# Mutating a nanobody against a DUF4440 domain-containing protein

The target was a DUF4440 domain-containing protein from Actinomycetes.

Target sequence: MADSDELLALEHDGWQALCRGTGAAHYGRLMTDDGLMVLAHGLVLDRAAVVASLDQAPPWDTYQIHDERLVEGVPGATALVYTARATRAGERPFVALMSSLYVRRDGELRLALYQQTPIPGDTDQGAGTHTRRCSFLPAR

Starting nanobody, numbered sequentially and not by an antibody scheme: QLQLVESGGGLVQAGGSMRLSCAASGTISKLVMGWHRQAPGKQRELVAKILLDITLYDDSVKGRFTISRDNTKNTVYLQMNSLKVEDTAVYYCAASRAFGIEPGYWGQGTQVTVSS

Predicted complex (target, then binder):
Amino acid sequence: MADSDELLALEHDGWQALCRGTGAAHYGRLMTDDGLMVLAHGLVLDRAAVVASLDQAPPWDTYQIHDERLVEGVPGATALVYTARATRAGERPFVALMSSLYVRRDGELRLALYQQTPIPGDTDQGAGTHTRRCSFLPAR
Amino acid sequence: QLQLVESGGGLVQAGGSMRLSCAASGTISKLVMGWHRQAPGKQRELVAKILLDITLYDDSVKGRFTISRDNTKNTVYLQMNSLKVEDTAVYYCAASRAFGIEPGYWGQGTQVTVSS
């Protein structure tokens, strides 16, 4: 059985940490030693760079996750793909397809690869017609 | 609210060098800083960007241009060497947050003209 609920809960924990300004500590614990983030602006960050860039970074105000899909291709590695929308006052919304690859290390799920694929413009016209509200509250 | 002001543009002969500067009104150490350019009749395109010590260059400028920053002066630089006529453009400084998609802050631009 794919554990979609577990991976979705981890993704919500991450977005809530970004909303609370605690993303550096969160991803510092969650990422594998060799983990990478491939971010929408085209830079690739290792765990140390993720922690440094998020330390005291301004938080998001709101976020939504919808259209999640589980990808189970190989034993010991599972990905969650979803659409994210996040907002911050005075900035254009962040809208991207997210891919988060988790592996088990010593019985715990760890984030090995985190990739953002930006959606051009501010429309929901891409693949998804569904609007699913996040069951978690935004930070604050 | 972050303001970016470019300087250092002008006229230069092909093969020459020029350094652009971008002074920021606030702290840039946690921002993705970048240079973009727009030639007449063309779309604005990425030239280079930097976050921490991580850089990315457009292939057309790799090996000729160097992006750098001085966090104590809140300033980003673009050193342009071996300039070509096709480097002629308005150059824009840009800033975004590490998890943003597009730059949220832009300067007004500085003209670089490379003559043959």

All structures and outcomes described here were computed predictions, and none was tested by experiment.

## Step 1: A98V

The starting design served as the first incumbent. Its A98, in the CDR3 loop, made a backbone hydrogen bond to target H41, and A98V enlarged the side chain.

The mutation was predicted to be tolerated, with no clear gain, so alanine stayed. V98 kept the hydrogen bond and touched target S53, while binder F99 gained contact with target W60 and Y114. The extra contacts did not translate into an advantage.

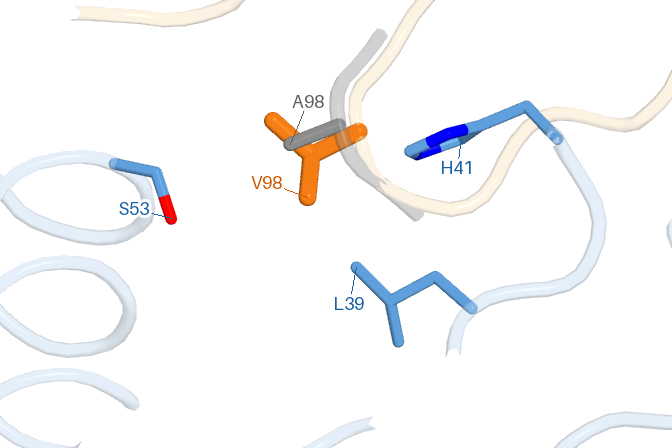
A98V with target L39, H41 and S53, showing the old side chain in gray, the new one in orange and target residues in blue. Only one of the repeated predictions is pictured each time, with dashes for its possible hydrogen bonds; some don't hold up in repeat predictions, and the text doesn't count them.

## Step 2: I54W

In CDR2, binder I54 rested against target L45. I54W replaced it with the largest aromatic side chain.

This variant came out far behind in the prediction and could not be placed reliably on the target. Tryptophan is hydrophobic too, but its broad, rigid ring may have been too bulky for this spot.

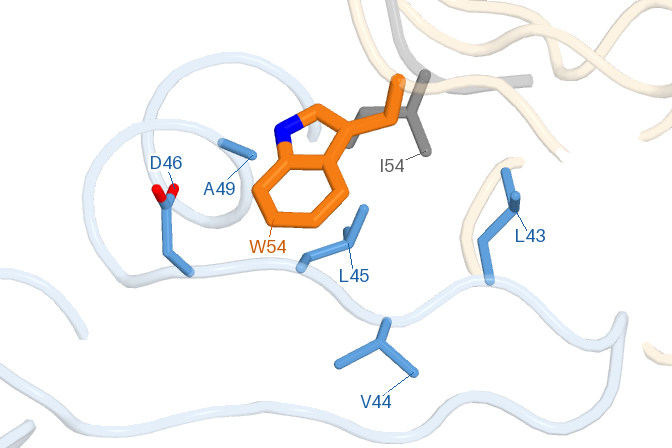
I54W with target L43, V44, L45, D46 and A49.

## Step 3: F99V

Binder F99, in CDR3, lay against a hydrophobic cluster formed by target M37, L39 and L54. F99V exchanged its ring for a short, branched side chain.

The change was predicted to be severely damaging, and no dependable model of the complex emerged. Valine probably lacked the reach to fill the space among these target residues.

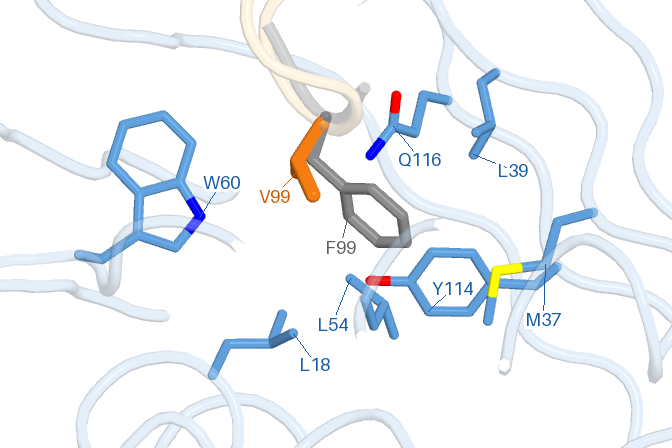
F99V with target L18, M37, L39, L54, W60, Y114 and Q116.

## Step 4: A98R

A98R placed a long, positively charged side chain at the CDR3 position whose backbone bonded to target H41.

The prediction put it far behind the incumbent, with its position on the target uncertain. Since valine had been tolerated in the same background, the likely difficulty was arginine's much greater length, or its charge directly beside binder R97.

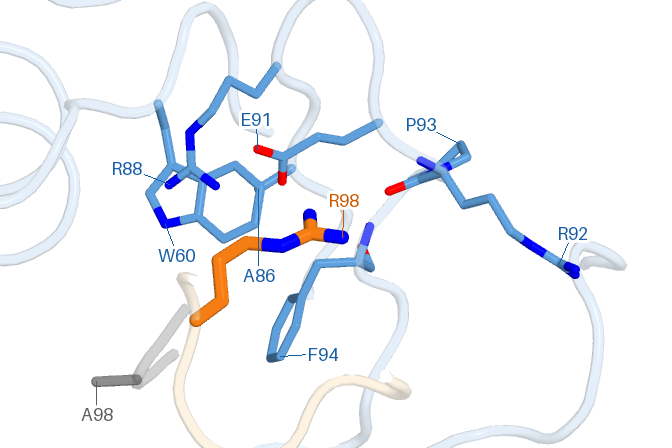
A98R laid onto the earlier design's pose, with target W60, R88, E91, R92 and F94.

## Step 5: F99I

F99I substituted isoleucine for the binder phenylalanine that contacted target M37, L39 and L54.

It came out behind in the prediction, though less severely than F99V. I99 touched only target L39. Hydrophobic character alone seemed insufficient: isoleucine, like valine, branches at the beta carbon, holding much of its bulk near the backbone and perhaps away from the rest of the cluster.

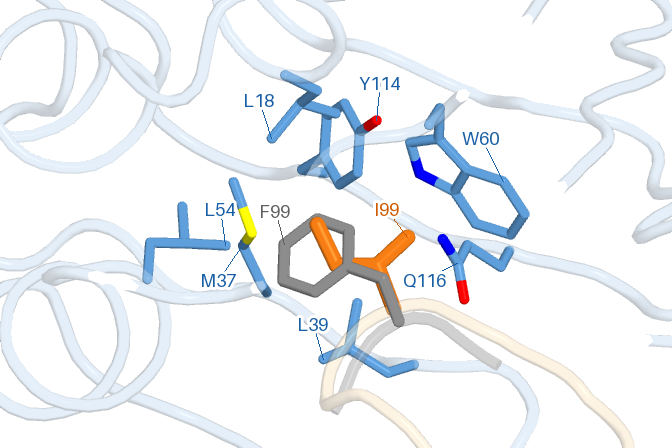
F99I with target L18, M37, L39, L54, W60, Y114 and Q116.

## Step 6: L51V

Binder L51, in CDR2, lay across L43 and L45 on a target strand. L51V shortened it by one carbon.

The mutation was predicted to be highly damaging and left no trustworthy arrangement of the two proteins. Alternate side chains on a strand point the same way, so these target leucines offered a continuous nonpolar surface, which valine may have been too short to cover.

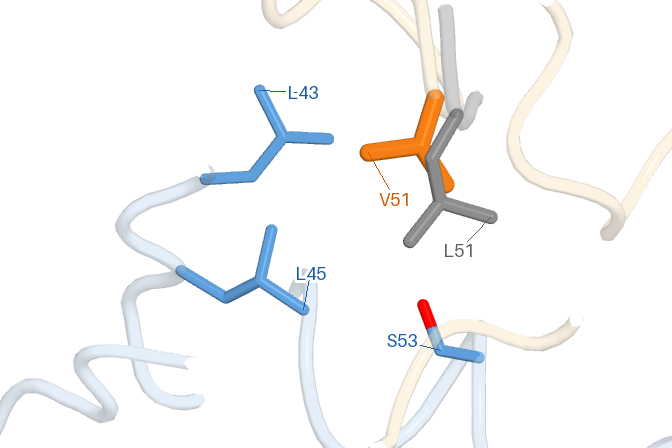
L51V with target L43, L45 and S53.

## Step 7: F99L

The incumbent was still the starting design, with F99 against target M37, L39 and L54. F99L replaced the ring with leucine.

This variant came out ahead in the prediction and became the incumbent. L99 retained those partners, added target L18 and made a backbone hydrogen bond to target Q116, although binder I54 lost contact with target L45. Leucine branches one carbon farther out than valine or isoleucine and is less bulky than phenylalanine. It plausibly reached into the cluster while letting the loop settle more closely.

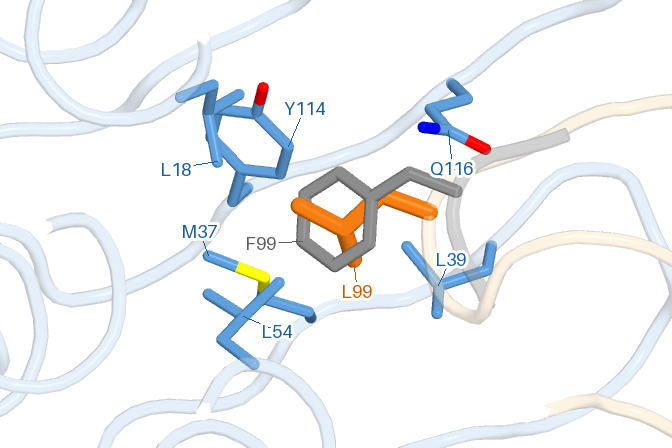
F99L with target L18, M37, L39, L54, Y114 and Q116.

## Step 8: I101V

In the new incumbent, CDR3 residue I101 contacted target A40, F94 and V95. I101V trimmed away a methyl group.

The variant fell far behind in the prediction. V101 still met target A40 and F94 but no longer reached V95. Elsewhere, target L43 lost contact with binder L56 and gained it with binder V32. The shorter side chain may have loosened local packing and shifted the nanobody, although these changes looked modest for so large a setback.

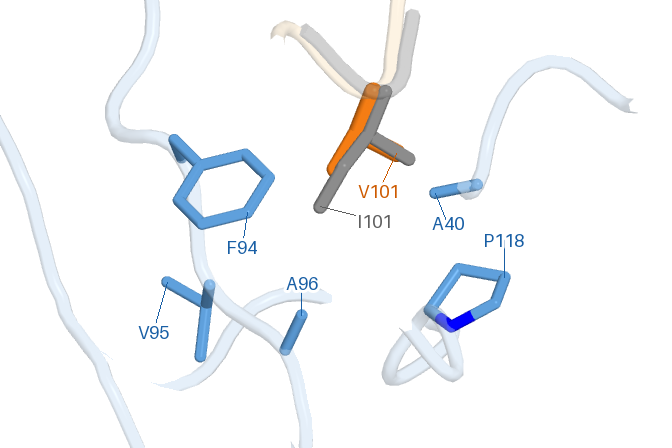
I101V with target A40, F94, V95, A96 and P118.

## Step 9: G100N

Binder G100, in CDR3, only grazed target H41, F94 and Q116. G100N introduced a polar side chain there.

Asparagine was predicted to be very damaging, and the modelled complex was too uncertain to interpret. A glycine can matter with little contact, because it fits tight spaces and adopts backbone angles that other residues resist. Either property could have been needed between binder L99 and I101.

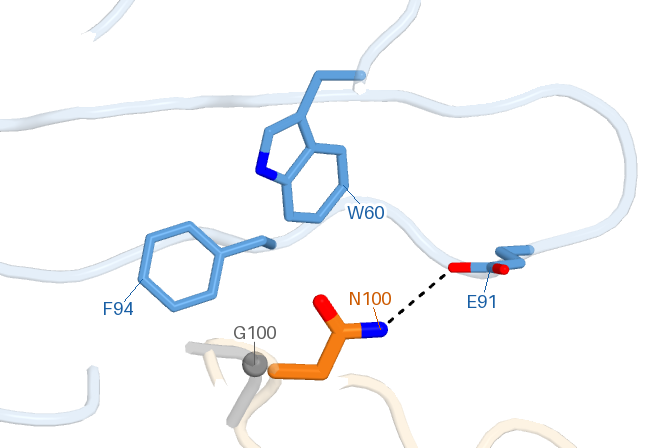
G100N with target W60, E91 and F94.

## Step 10: R97L

Binder R97, in CDR3, lay against target P58 and W60, hydrogen-bonded to the P58 backbone and formed a salt bridge with target E91. It also sat near the like charge of target R88. R97L made the position nonpolar.

The result was far behind the incumbent in the prediction. L97 touched target P58 and R88 but made none of arginine's polar interactions. Binder K30 gained packing with target D55, while binder L99 lost target M37 and binder E102 lost its salt bridge to target R92. Any relief from charge repulsion was apparently outweighed by these losses.

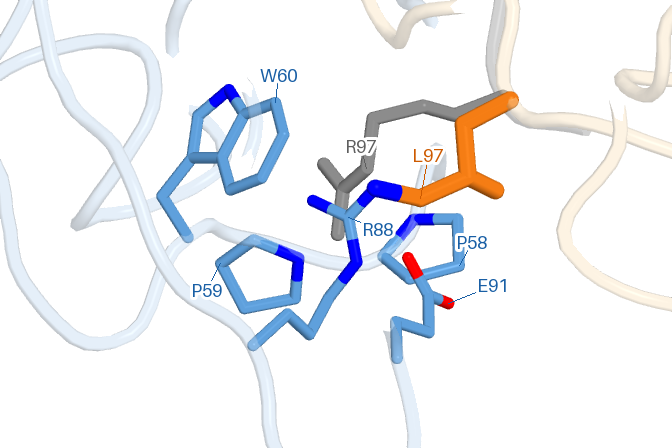
R97L with target P58, P59, W60, R88 and E91.

## Step 11: A98V

A98V was tried again, now beside binder L99. The alanine still made its backbone hydrogen bond to target H41.

This time the mutation came out behind in the prediction. V98 again kept that bond and touched target S53, and binder R97 gained a hydrogen bond to the backbone of target P59, but binder L99 lost target M37. Valine may have nudged leucine out of its seat, which would explain why the same mutation had been tolerated beside phenylalanine.

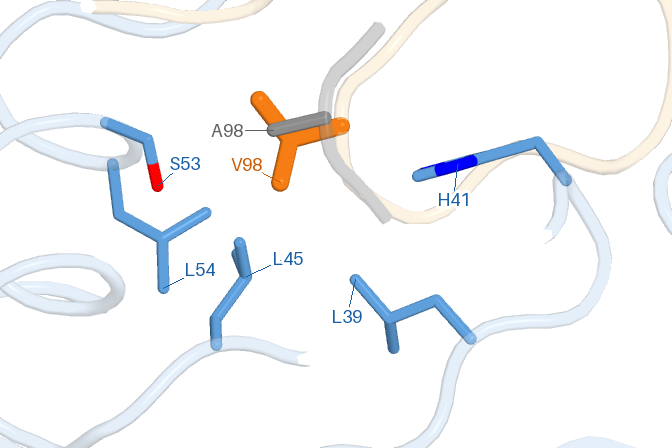
A98V with target L39, H41, L45, S53 and L54.

## Step 12: R97G

R97G removed the binder side chain that engaged target P58, W60 and E91.

Its removal was predicted to be strongly damaging. G97 made only glancing contact with target H41. The loss of both packing and polar interactions was the likely cause, and glycine may also have made CDR3 too flexible.

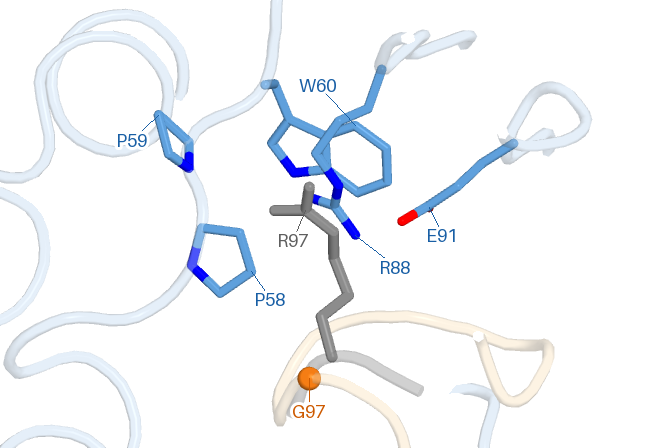
R97G with target P58, P59, W60, R88 and E91.

## Step 13: I101N

I101N put a polar amide where binder I101 met target A40, F94 and V95.

The prediction placed this variant behind the incumbent. N101 merely brushed target H41 and F94, and binder L56 lost contact with target G42. Together with step 8, this suggested that the patch suited isoleucine's particular shape. The contacts did not explain why asparagine cost less than valine, which had preserved more packing.

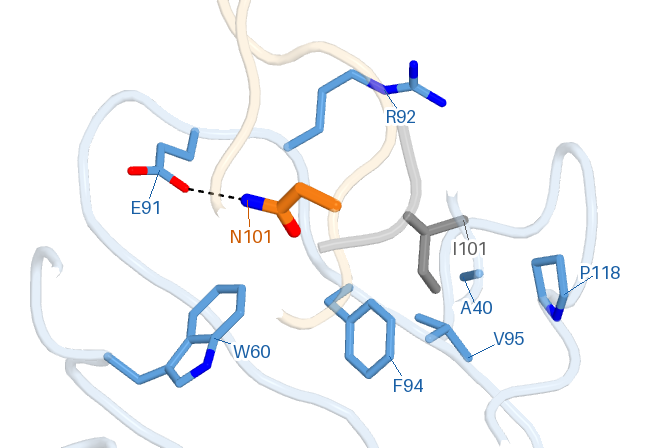
I101N with target A40, W60, E91, R92, F94, V95 and P118.

## Step 14: R97I

R97I set a beta-branched hydrophobic residue in place of the binder arginine that lay on target P58 and W60 and paired with target E91.

It came out far behind in the prediction. I97 touched target P58, W60 and R88, and binder K49 gained packing with target H41, but binder L56 and L99 lost target L43 and M37, respectively. Keeping the local nonpolar contacts was therefore not enough. Leucine, glycine and isoleucine all lacked arginine's salt bridge and side-chain hydrogen bond, a likely common cause of their setbacks.

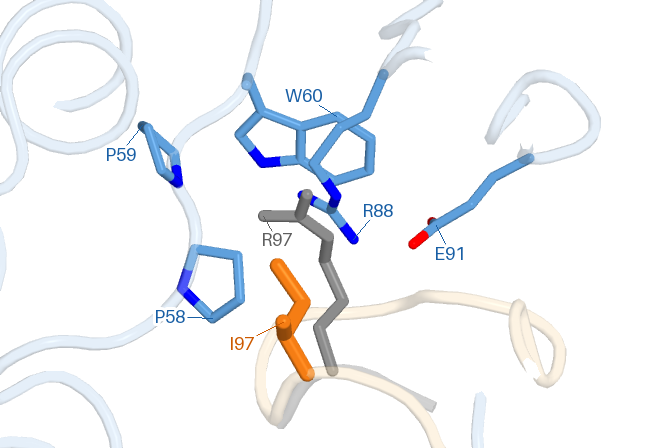
R97I with target P58, P59, W60, R88 and E91.

## Step 15: S96Q

Binder S96, near the start of CDR3, had no consistent contact with the target. S96Q lengthened the side chain while keeping it polar and uncharged.

The mutation was predicted to be advantageous, and it joined F99L in the incumbent. Q96 rested against target H41, which binder V32, K49 and A98 also engaged. Glutamine's length probably closed a gap that serine could not span, and the modelled gain was in packing, with no new hydrogen bond.

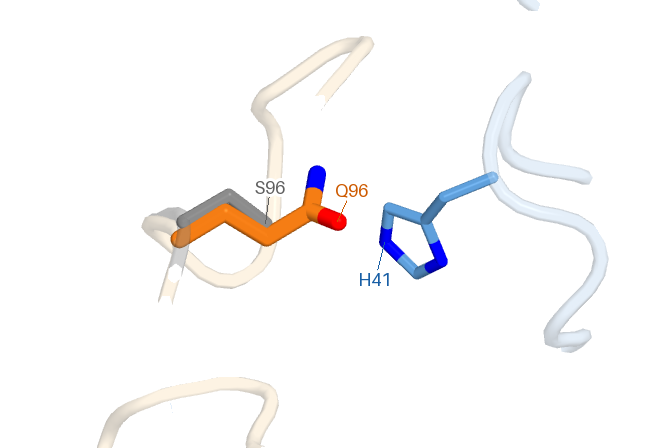
S96Q with target H41.

## Step 16: G100S

G100S added a small hydroxyl-bearing side chain to the binder glycine that lightly touched target H41, F94 and Q116.

Against the updated incumbent, serine was predicted to be severely damaging. S100 skimmed target H41 and F94. Binder V32, I54 and R97 gained contact with target L43, L45 and R88, respectively, while binder L99 lost target M37. As both serine and asparagine had fared badly, the loop probably depended on glycine's small size or backbone freedom.

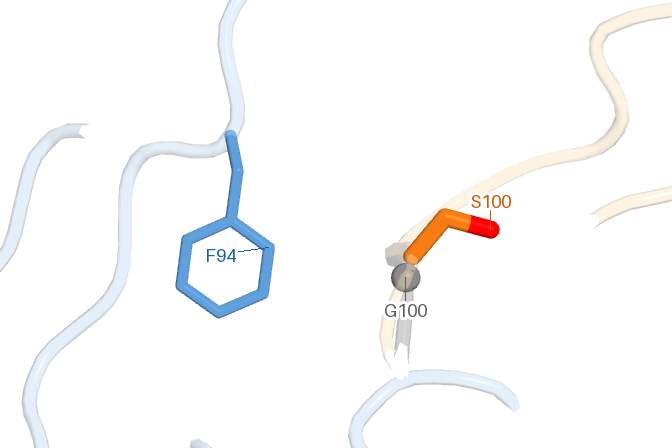
G100S with target F94.

## Step 17: Y105R

Binder Y105, at the end of CDR3, made only marginal contact with target E91. Y105R brought a positive charge near that acidic residue.

The variant came out about level in the prediction, and the incumbent kept its tyrosine. R105 just grazed target G90 and formed no salt bridge. The position seemed too peripheral for this exchange to matter.

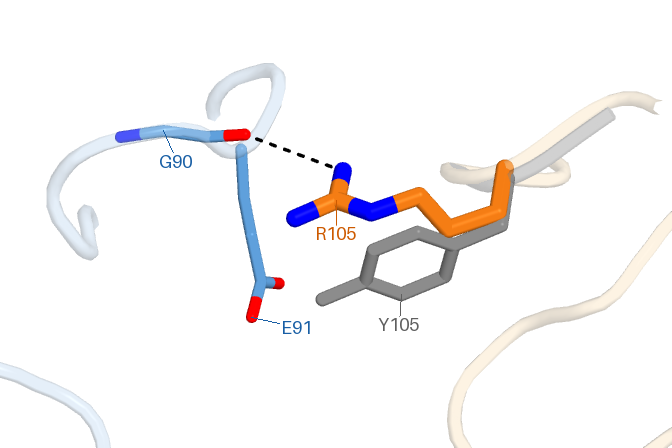
Y105R with target G90 and E91.

## The final design and what the predictions favored

The best design carried S96Q and F99L. It came out far ahead of the starting nanobody in the prediction, and its interface was modelled with confidence.

Final sequence: QLQLVESGGGLVQAGGSMRLSCAASGTISKLVMGWHRQAPGKQRELVAKILLDITLYDDSVKGRFTISRDNTKNTVYLQMNSLKVEDTAVYYCAAQRALGIEPGYWGQGTQVTVSS

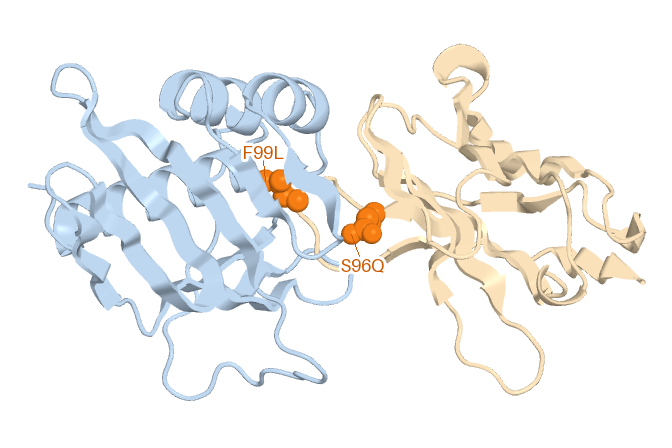
The whole final complex, with the target in pale blue, the binder in pale orange and the side chains of binder Q96 and L99 as orange spheres.

The predictions favored a closely fitted CDR3. At binder position 99, leucine suited the target cluster of L18, M37, L39 and L54 better than an aromatic or beta-branched residue. Position 97 called for arginine, which combined packing on target P58 and W60 with a hydrogen bond to the P58 backbone and a salt bridge to E91. Glutamine at 96 reached target H41, and isoleucine at 101 covered target A40 and F94. Between these anchors, alanine at 98 and glycine at 100 were preferred.

In CDR2, the predictions favored keeping leucine at 51 and isoleucine at 54 beside the target strand bearing L43 and L45. The final model also paired binder K30 with target D55 and binder E102 with target R92, although neither salt bridge was tested by mutating those residues.

The changes to avoid were shorter side chains at binder positions 51 and 101, beta branching at 99, tryptophan at 54, added bulk at 98 beside L99, a side chain at 100 and loss of arginine at 97. Several disfavored mutations in neighboring residues also separated binder L99 from target M37, so the predictions favored adding contacts only where that leucine stayed seated.